Scientist: The target is the DNA-binding transcriptional repressor MarR from Oceanospirillales.

Target sequence: MENNLYFLLNTAQQTLFRQVDQQALQLVGVSAAQITALHHLQSMNGCMQADLGDALGLGKAATSGMVSRLEKNGLVKRLPSPTDGRGYKLMLTEDGEKAIVRSRPLLNQLNVILEDGFKESELVVIRRFMHTVVDKLTAE

Starting minibinder: SDEDIEEAIIWLLTLLAKMTRIIRRLRRRVEEGDEEAEEKLEEAEEAFREMIDFILEIIEERLS

Structure prediction before any mutation:
């Protein structure tokens, strides 16, 4: 059980998000999940809502709820898609960009702490593992 | 609330304490000629400085 990757990954994610979530809301005004979504959207600006969901490893309902909260908080807006009249493209607002910038000191510090104690060759493998988990489980 | 913000700042300070230990270890590795540690040290020092500035901004916002 202790060495099983499912339990290790689940515990690690929950620990990280719990520690960040409480403090991020107080310090930045966004949750850990919202920071993650905004960061992905920054590189995928103008993507369809489904594309963001895939990048976050979220199902359709969870993605819709996340986007609705981001829009309600003024961080993202939905725009009609010119090529898909039933879909929406997602765009960062100015406040969304500001939230990303304001979260950066926290994220950078946490990343240094997370990487400490590992060689660069080991971090390459860890990063590959994390990407592989997402790819395998999104069934694409 | 003011109590929630104070708790968050205390948490940031505990992270800074971890950062000081990390930076010390990286500095020793650089002094010993570990080239891999050089880039890591620059990143850690920048992150430390950014967090200090961030904490100061939070404090200034609360005092104004």
């Amino acid at each position: 059980m202790e060495n099983n990757l499912y339990f290790l990954l689940n515990t690690a994610q929950q620990t990280l998000f719990r520690q960040v979530d409480q403090q991020a809301l107080q310090l930045v005004g966004v949750s850990a999940a919202q920071i993650t979504a905004l960061h992905h959207l920054q590189s995928m600006n103008g993507c369809m809502q489904a594309d963001l969901g895939d990048a976050l490893g979220l199902g359709k309902a969870a993605t819709s709820g996340m986007v609705s909260r981001l829009e309600k908080n003024g961080l993202v807006k939905r725009l009609p898609s010119p090529t898909d009249g039933r879909g929406y493209k997602l765009m960062l607002t100015e406040d969304g960009e500001k939230a990303i910038v304001r979260s950066r000191p926290l994220l950078n510090q946490l990343n240094v702490i997370l990487e400490d104690g590992f060689k660069e060759s080991e971090l390459v493998v860890i990063r590959r593992f994390m990407h592989t988990v997402v790819d395998k489980l999104t069934a694409e | 609330s003011d109590e929630d913000i104070e708790e968050a700042i205390i948490w940031l300070l505990t992270l800074l304490a971890k950062m000081t230990r990390i930076i010390r270890r990286l500095r020793r590795r650089v002094e010993e000629g570990d080239e891999e540690a050089e880039e890591k040290l620059e990143e850690a020092e920048e992150a430390f400085r950014e967090m200090i500035d961030f904490i100061l901004e939070i404090i200034e916002e609360r005092l104004s």

Every structure and outcome here is a computed prediction, with no binding measurements behind it.

The first round changes binder Ala47 to Asp, in helix 2, where the alanine rests against target Asn108. What happens?

Colleague: Predicted binding is reduced, so the starting design remains the parent. Asp47 still meets Asn108, but binder Glu50 loses its hydrogen bond to that residue. A carboxylate may be awkward to accommodate so close to the target surface.

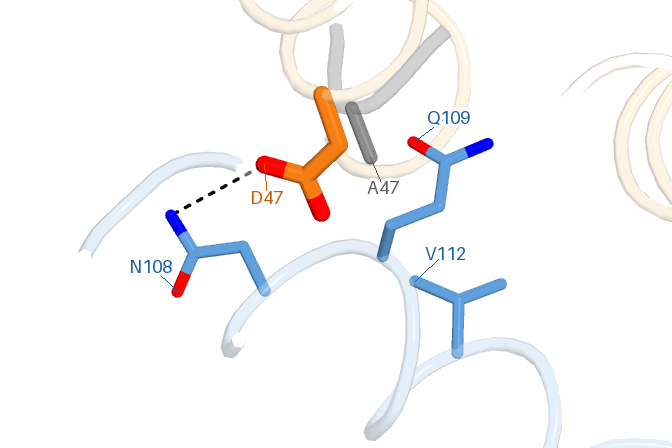
Ala47 to Asp, with the old side chain gray, the new one orange, and target Asn108, Gln109 and Val112 blue. Each close-up shows one of several predicted models, with close polar atoms joined by dashes; only those that persist from model to model count as bonds in the text.

Scientist: What about Glu7 to Lys with Glu43 to Lys? Glu7 grazes target Gln22 and Gln23, while Glu43 lies near target Glu115.

Colleague: That brings a predicted gain, and it becomes the parent. Lys7 brushes target Gln23, and Lys43 brushes target Val112. Relief of the repulsion from Glu115 is a plausible cause, though the two mutations aren't separated.

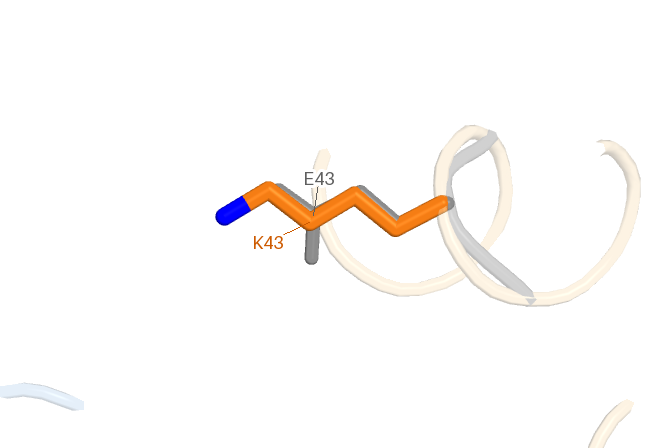
Glu43 to Lys, with no target residue close enough to draw.

Scientist: And Asp4 to Gly with Met51 to Leu? Asp4, in helix 1, contacts target Gln26; Met51, in helix 2, spans target Pro105, Leu106 and Gln109.

Colleague: The predicted loss is large. Gly4 hardly reaches Gln26, and Leu51 keeps only Gln109. Branched leucine probably lacks methionine's reach, and glycine may also loosen the helix.

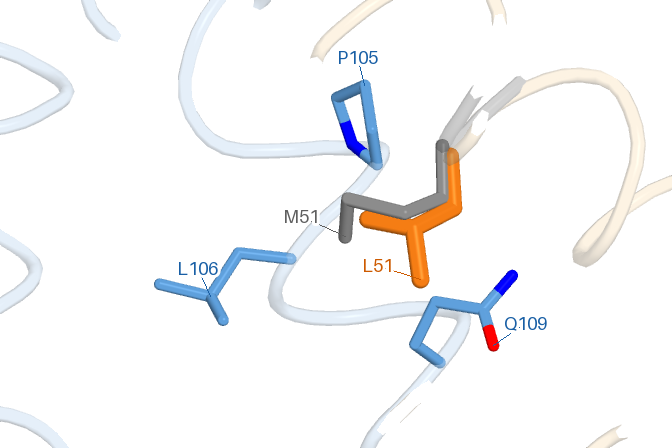
Met51 to Leu beside target Pro105, Leu106 and Gln109.

Scientist: Next come Thr20 to Asp and Phe48 to Asn. Neither original residue has a lasting contact with the target.

Colleague: Predicted binding is essentially unchanged, and the parent stays. The replacements also remain off the interface, which may explain the tolerance.

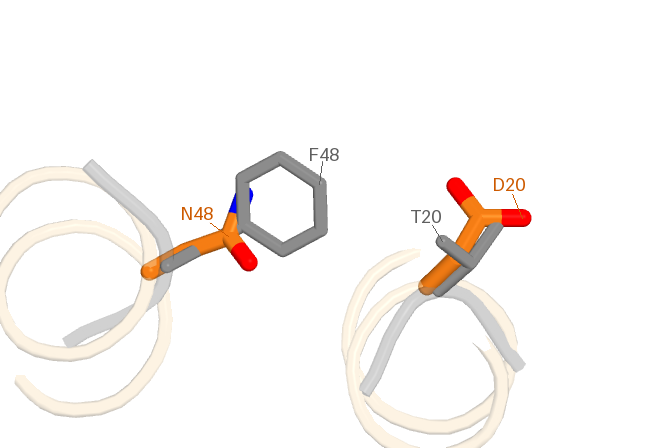
Thr20 to Asp and Phe48 to Asn, with no target residue nearby.

Scientist: How does Ala8 to Gly fare alongside Met51 to Leu? Ala8 sits against target Gln23 and Leu27, and Met51 against target Pro105, Leu106 and Gln109.

Colleague: The pair is predicted to be strongly deleterious. No reliable bound arrangement emerges, so there are no new contacts to interpret. Weakening both helices' footholds at once could be responsible.

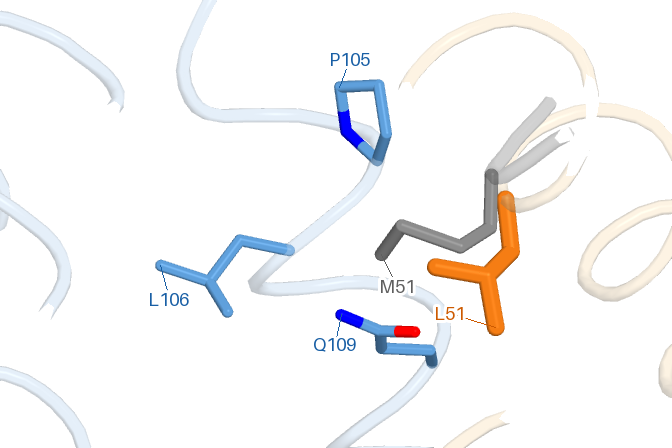
Met51 to Leu, shown with target Pro105, Leu106 and Gln109.

Scientist: What of Met19 to Ala alone? This helix 1 methionine lies on target Gln109 and Val112.

Colleague: Predicted binding is sharply reduced, and the binder can't be placed with confidence. This parent seems to depend on the packing that the long side chain supplies.

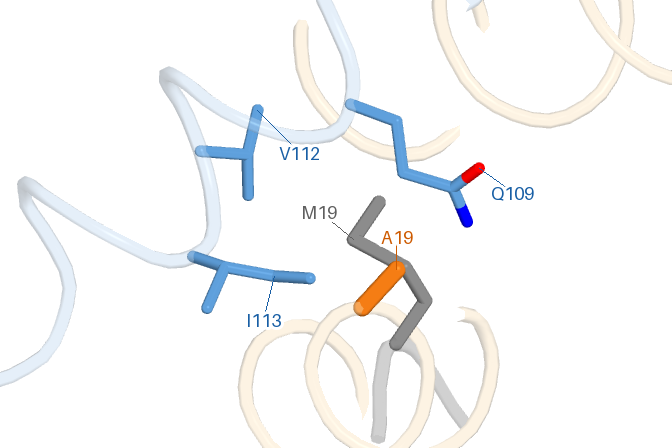
Met19 to Ala, overlaid on the parent's pose, with target Gln109, Val112 and Ile113.

Scientist: This round pairs Leu13 to Lys with Met51 to Leu. Leu13 has no consistent target partner, while Met51 covers target Pro105, Leu106 and Gln109.

Colleague: It gives a predicted loss. Leu51 retains only Gln109, and binder Leu15 loses target Ile113. That points to lost methionine packing, although Lys13 could contribute by disturbing the binder's fold.

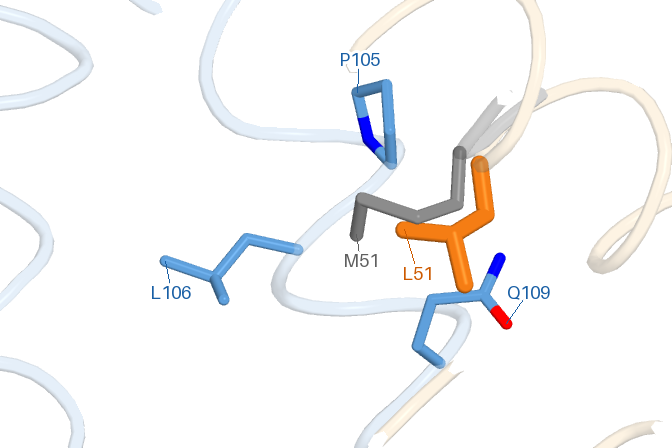
Met51 to Leu near target Pro105, Leu106 and Gln109.

Scientist: And Ile22 to Leu, in helix 1? The isoleucine touches target Ile113 and Asp116.

Colleague: A large predicted loss follows. Leu22 keeps Asp116 but trades Ile113 for target Val112, while binder Met19 picks up Ile113. Isoleucine's branching may fit better here, but these shifts don't readily explain the size of the effect.

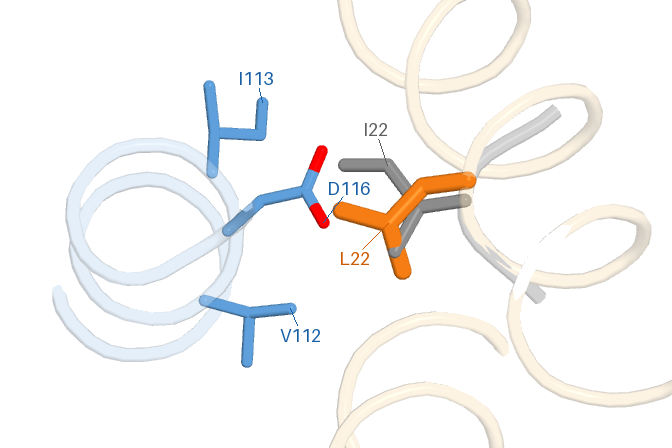
Ile22 to Leu with target Val112, Ile113 and Asp116.

Scientist: What about Met19 to Ala with Met51 to Phe? Both methionines contact target Gln109; Met19 also meets target Val112, and Met51 target Pro105 and Leu106.

Colleague: Predicted binding is greatly reduced, with no dependable pose. A rigid ring may fit poorly at position 51, but Ala19 alone already causes a large predicted loss in this parent, so phenylalanine's share is unknown.

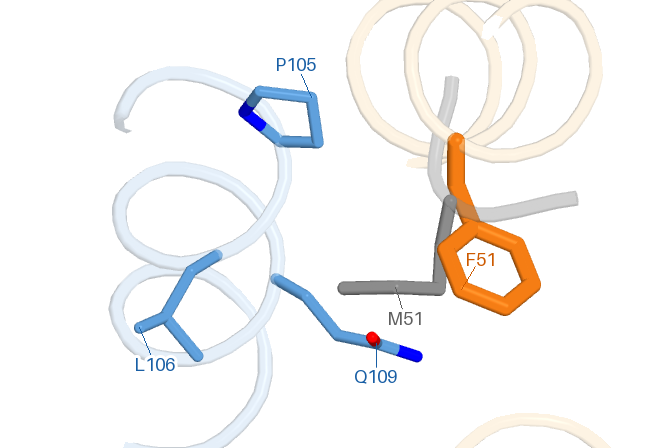
Met51 to Phe, overlaid on the parent's pose, with target Pro105, Leu106 and Gln109.

Scientist: Now take Phe54 to Met and Glu61 to Arg, in helix 2. Phe54 contacts target Leu27, Arg102 and Pro105, and Glu61 forms a salt bridge with that arginine.

Colleague: They are predicted to be deleterious together. Met54 holds only Leu27 and Arg61 finds no stable partner, though binder Ala44 gains target Val112. Losing the broad ring, the charge pairing or both probably accounts for it.

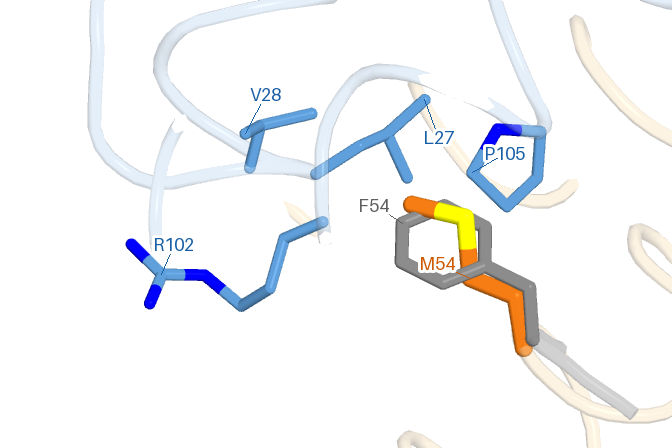
Phe54 to Met among target Leu27, Val28, Arg102 and Pro105.

Scientist: What does Lys7 to Val do? The lysine only skims target Gln23.

Colleague: It is predicted to be neutral, and the parent keeps Lys7. Valine makes no persistent target contact, suggesting that this position contributes little.

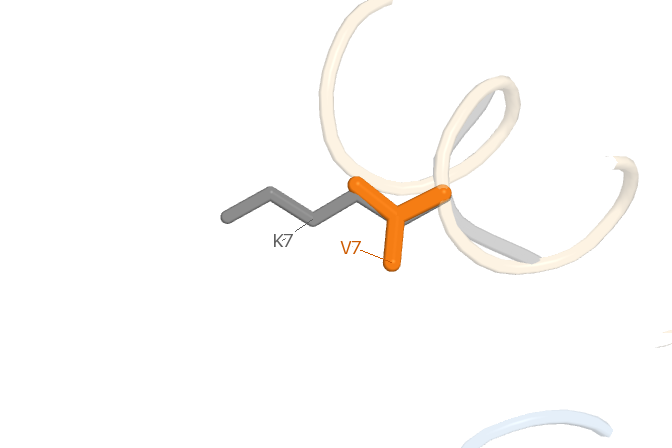
Lys7 to Val, with no target residue close enough to show.

Scientist: And Ile5 to Met with Leu12 to Ala, in helix 1? Ile5 grazes target Gln26, and Leu12 leans on target Leu27.

Colleague: Predicted binding is improved, and both mutations carry forward. Met5 settles against Gln26, while Ala12 only brushes target Leu27 and Gln109. Binder Ala8 gains target Gln26, and binder Trp11 gains target Val20 and Leu27. The smaller residue at 12 may let the helix sit closer, but either mutation could be responsible.

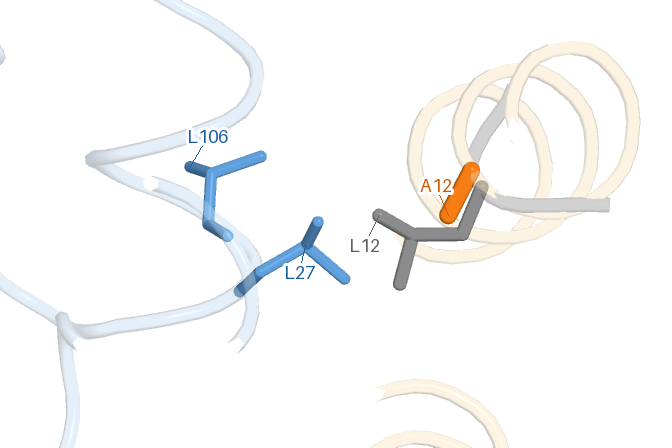
Leu12 to Ala beside target Leu27 and Leu106.

Scientist: The next round is Met19 to Ala. The methionine still rests on target Gln109 and Val112.

Colleague: Here it yields a predicted gain and joins the parent. Ala19 scarcely touches Gln109, binder Leu15 shifts from target Gln109 to Leu110, and binder Glu50 loses its hydrogen bond to target Asn108. The reversal depends on the mutations at 5 and 12, which perhaps reseat the helix so that methionine's bulk no longer helps.

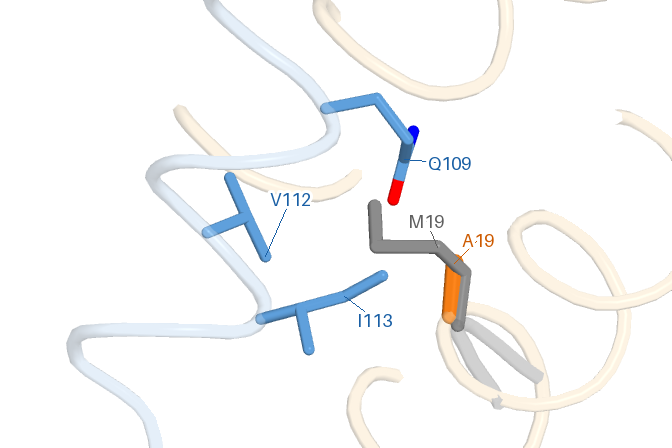
Met19 to Ala with target Gln109, Val112 and Ile113.

Scientist: How about Ala8 to Gly with Met51 to Leu on this parent? Ala8 now contacts target Gln23, Gln26 and Leu27; Met51 contacts target Pro105, Leu106 and Gln109.

Colleague: Again the predicted loss is large, and the binder's placement is uncertain. At least one of these side chains apparently remains important for packing or helix stability.

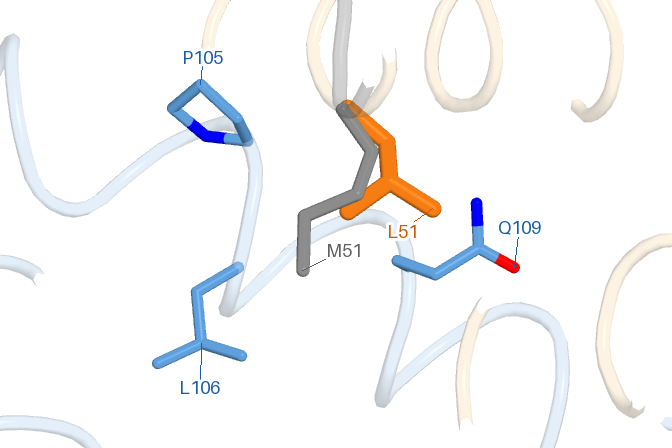
Met51 to Leu, overlaid on the parent's pose, with target Pro105, Leu106 and Gln109.

Scientist: And Ile10 to Lys? This helix 1 isoleucine makes no sustained target contact.

Colleague: Predicted binding is about the same, so the parent stands. Binder Glu61 regains its salt bridge to target Arg102, but Lys10 stays off the interface, probably explaining the lack of effect.

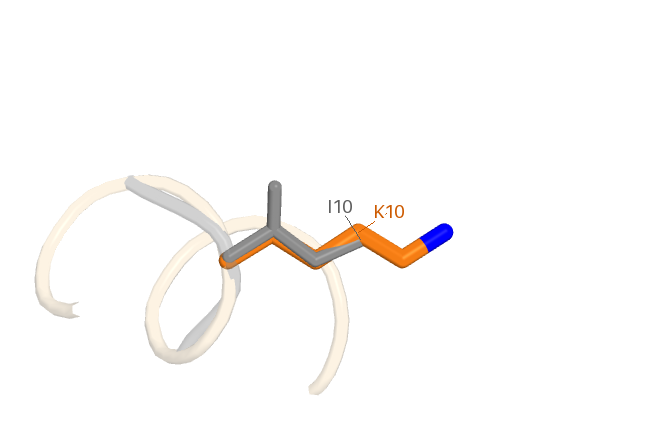
Ile10 to Lys, with no target residue nearby.

Scientist: What about Leu16 to Phe with Phe54 to Gly? Leu16 lightly touches target Gln109, and Phe54 covers target Leu27, Val28 and Pro105.

Colleague: The combination is predicted to be strongly deleterious, leaving no trustworthy pose. Glycine likely uncovers that hydrophobic patch and weakens helix 2, though added bulk at 16 may also interfere.

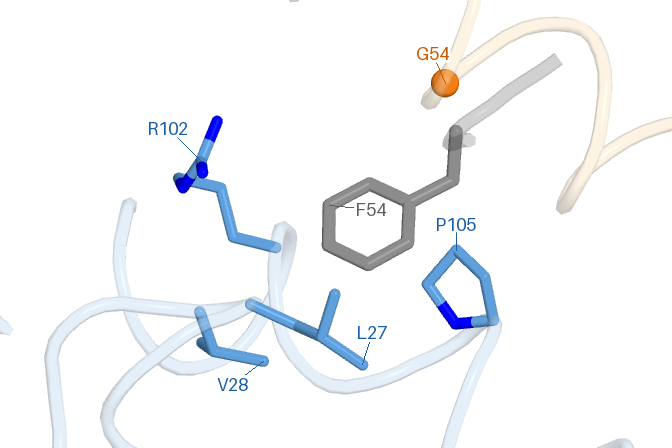
Phe54 to Gly, overlaid on the parent's pose, with target Leu27, Val28, Arg102 and Pro105.

Scientist: Which design comes out best overall?

Colleague: The one carrying Ile5 to Met, Glu7 to Lys, Leu12 to Ala, Met19 to Ala and Glu43 to Lys. Its predicted binding is greatly improved over the start, with a confidently modelled interface.

Final sequence: SDEDMEKAIIWALTLLAKATRIIRRLRRRVEEGDEEAEEKLEKAEEAFREMIDFILEIIEERLS

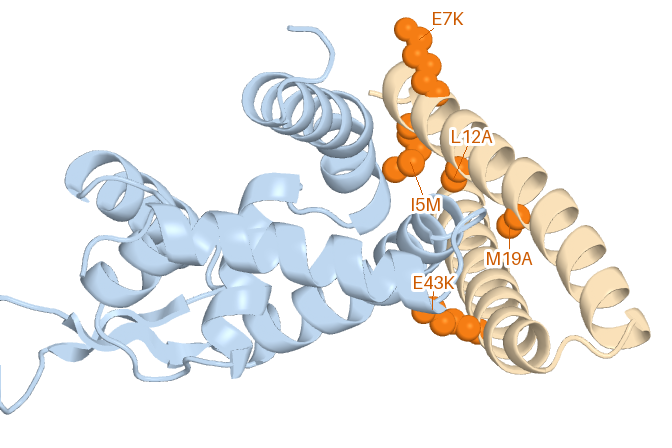
The final complex, with the target pale blue, the binder pale orange and the mutated side chains as orange spheres.

Scientist: So what does this target want from a binder?

Colleague: The predictions favor a largely hydrophobic face across both helices. On helix 1, small Ala8 fits against target Gln23, Gln26 and Leu27, and bulky Trp11 reaches target Val20, Leu27, Leu106 and Leu110. Aliphatic Leu15 and Ile22 flank target Ile113. On helix 2, flexible Met51 spans target Pro105, Leu106 and Gln109, while aromatic Phe54 and aliphatic Ile58 cover target Leu27.

At the polar edge, binder Arg25 pairs with target Asp116, and binder Glu36 and Lys40 hydrogen-bond to the backbone of target Glu120 and Phe118, respectively.

The predictions disfavor Asp at binder position 47, Leu at 22 and probably an acidic residue at 43, along with every combination tried that replaces Met51 or Phe54. They favor Ala19 only once Met5 and Ala12 are present, so the preferred size at that position depends on the rest of the helix.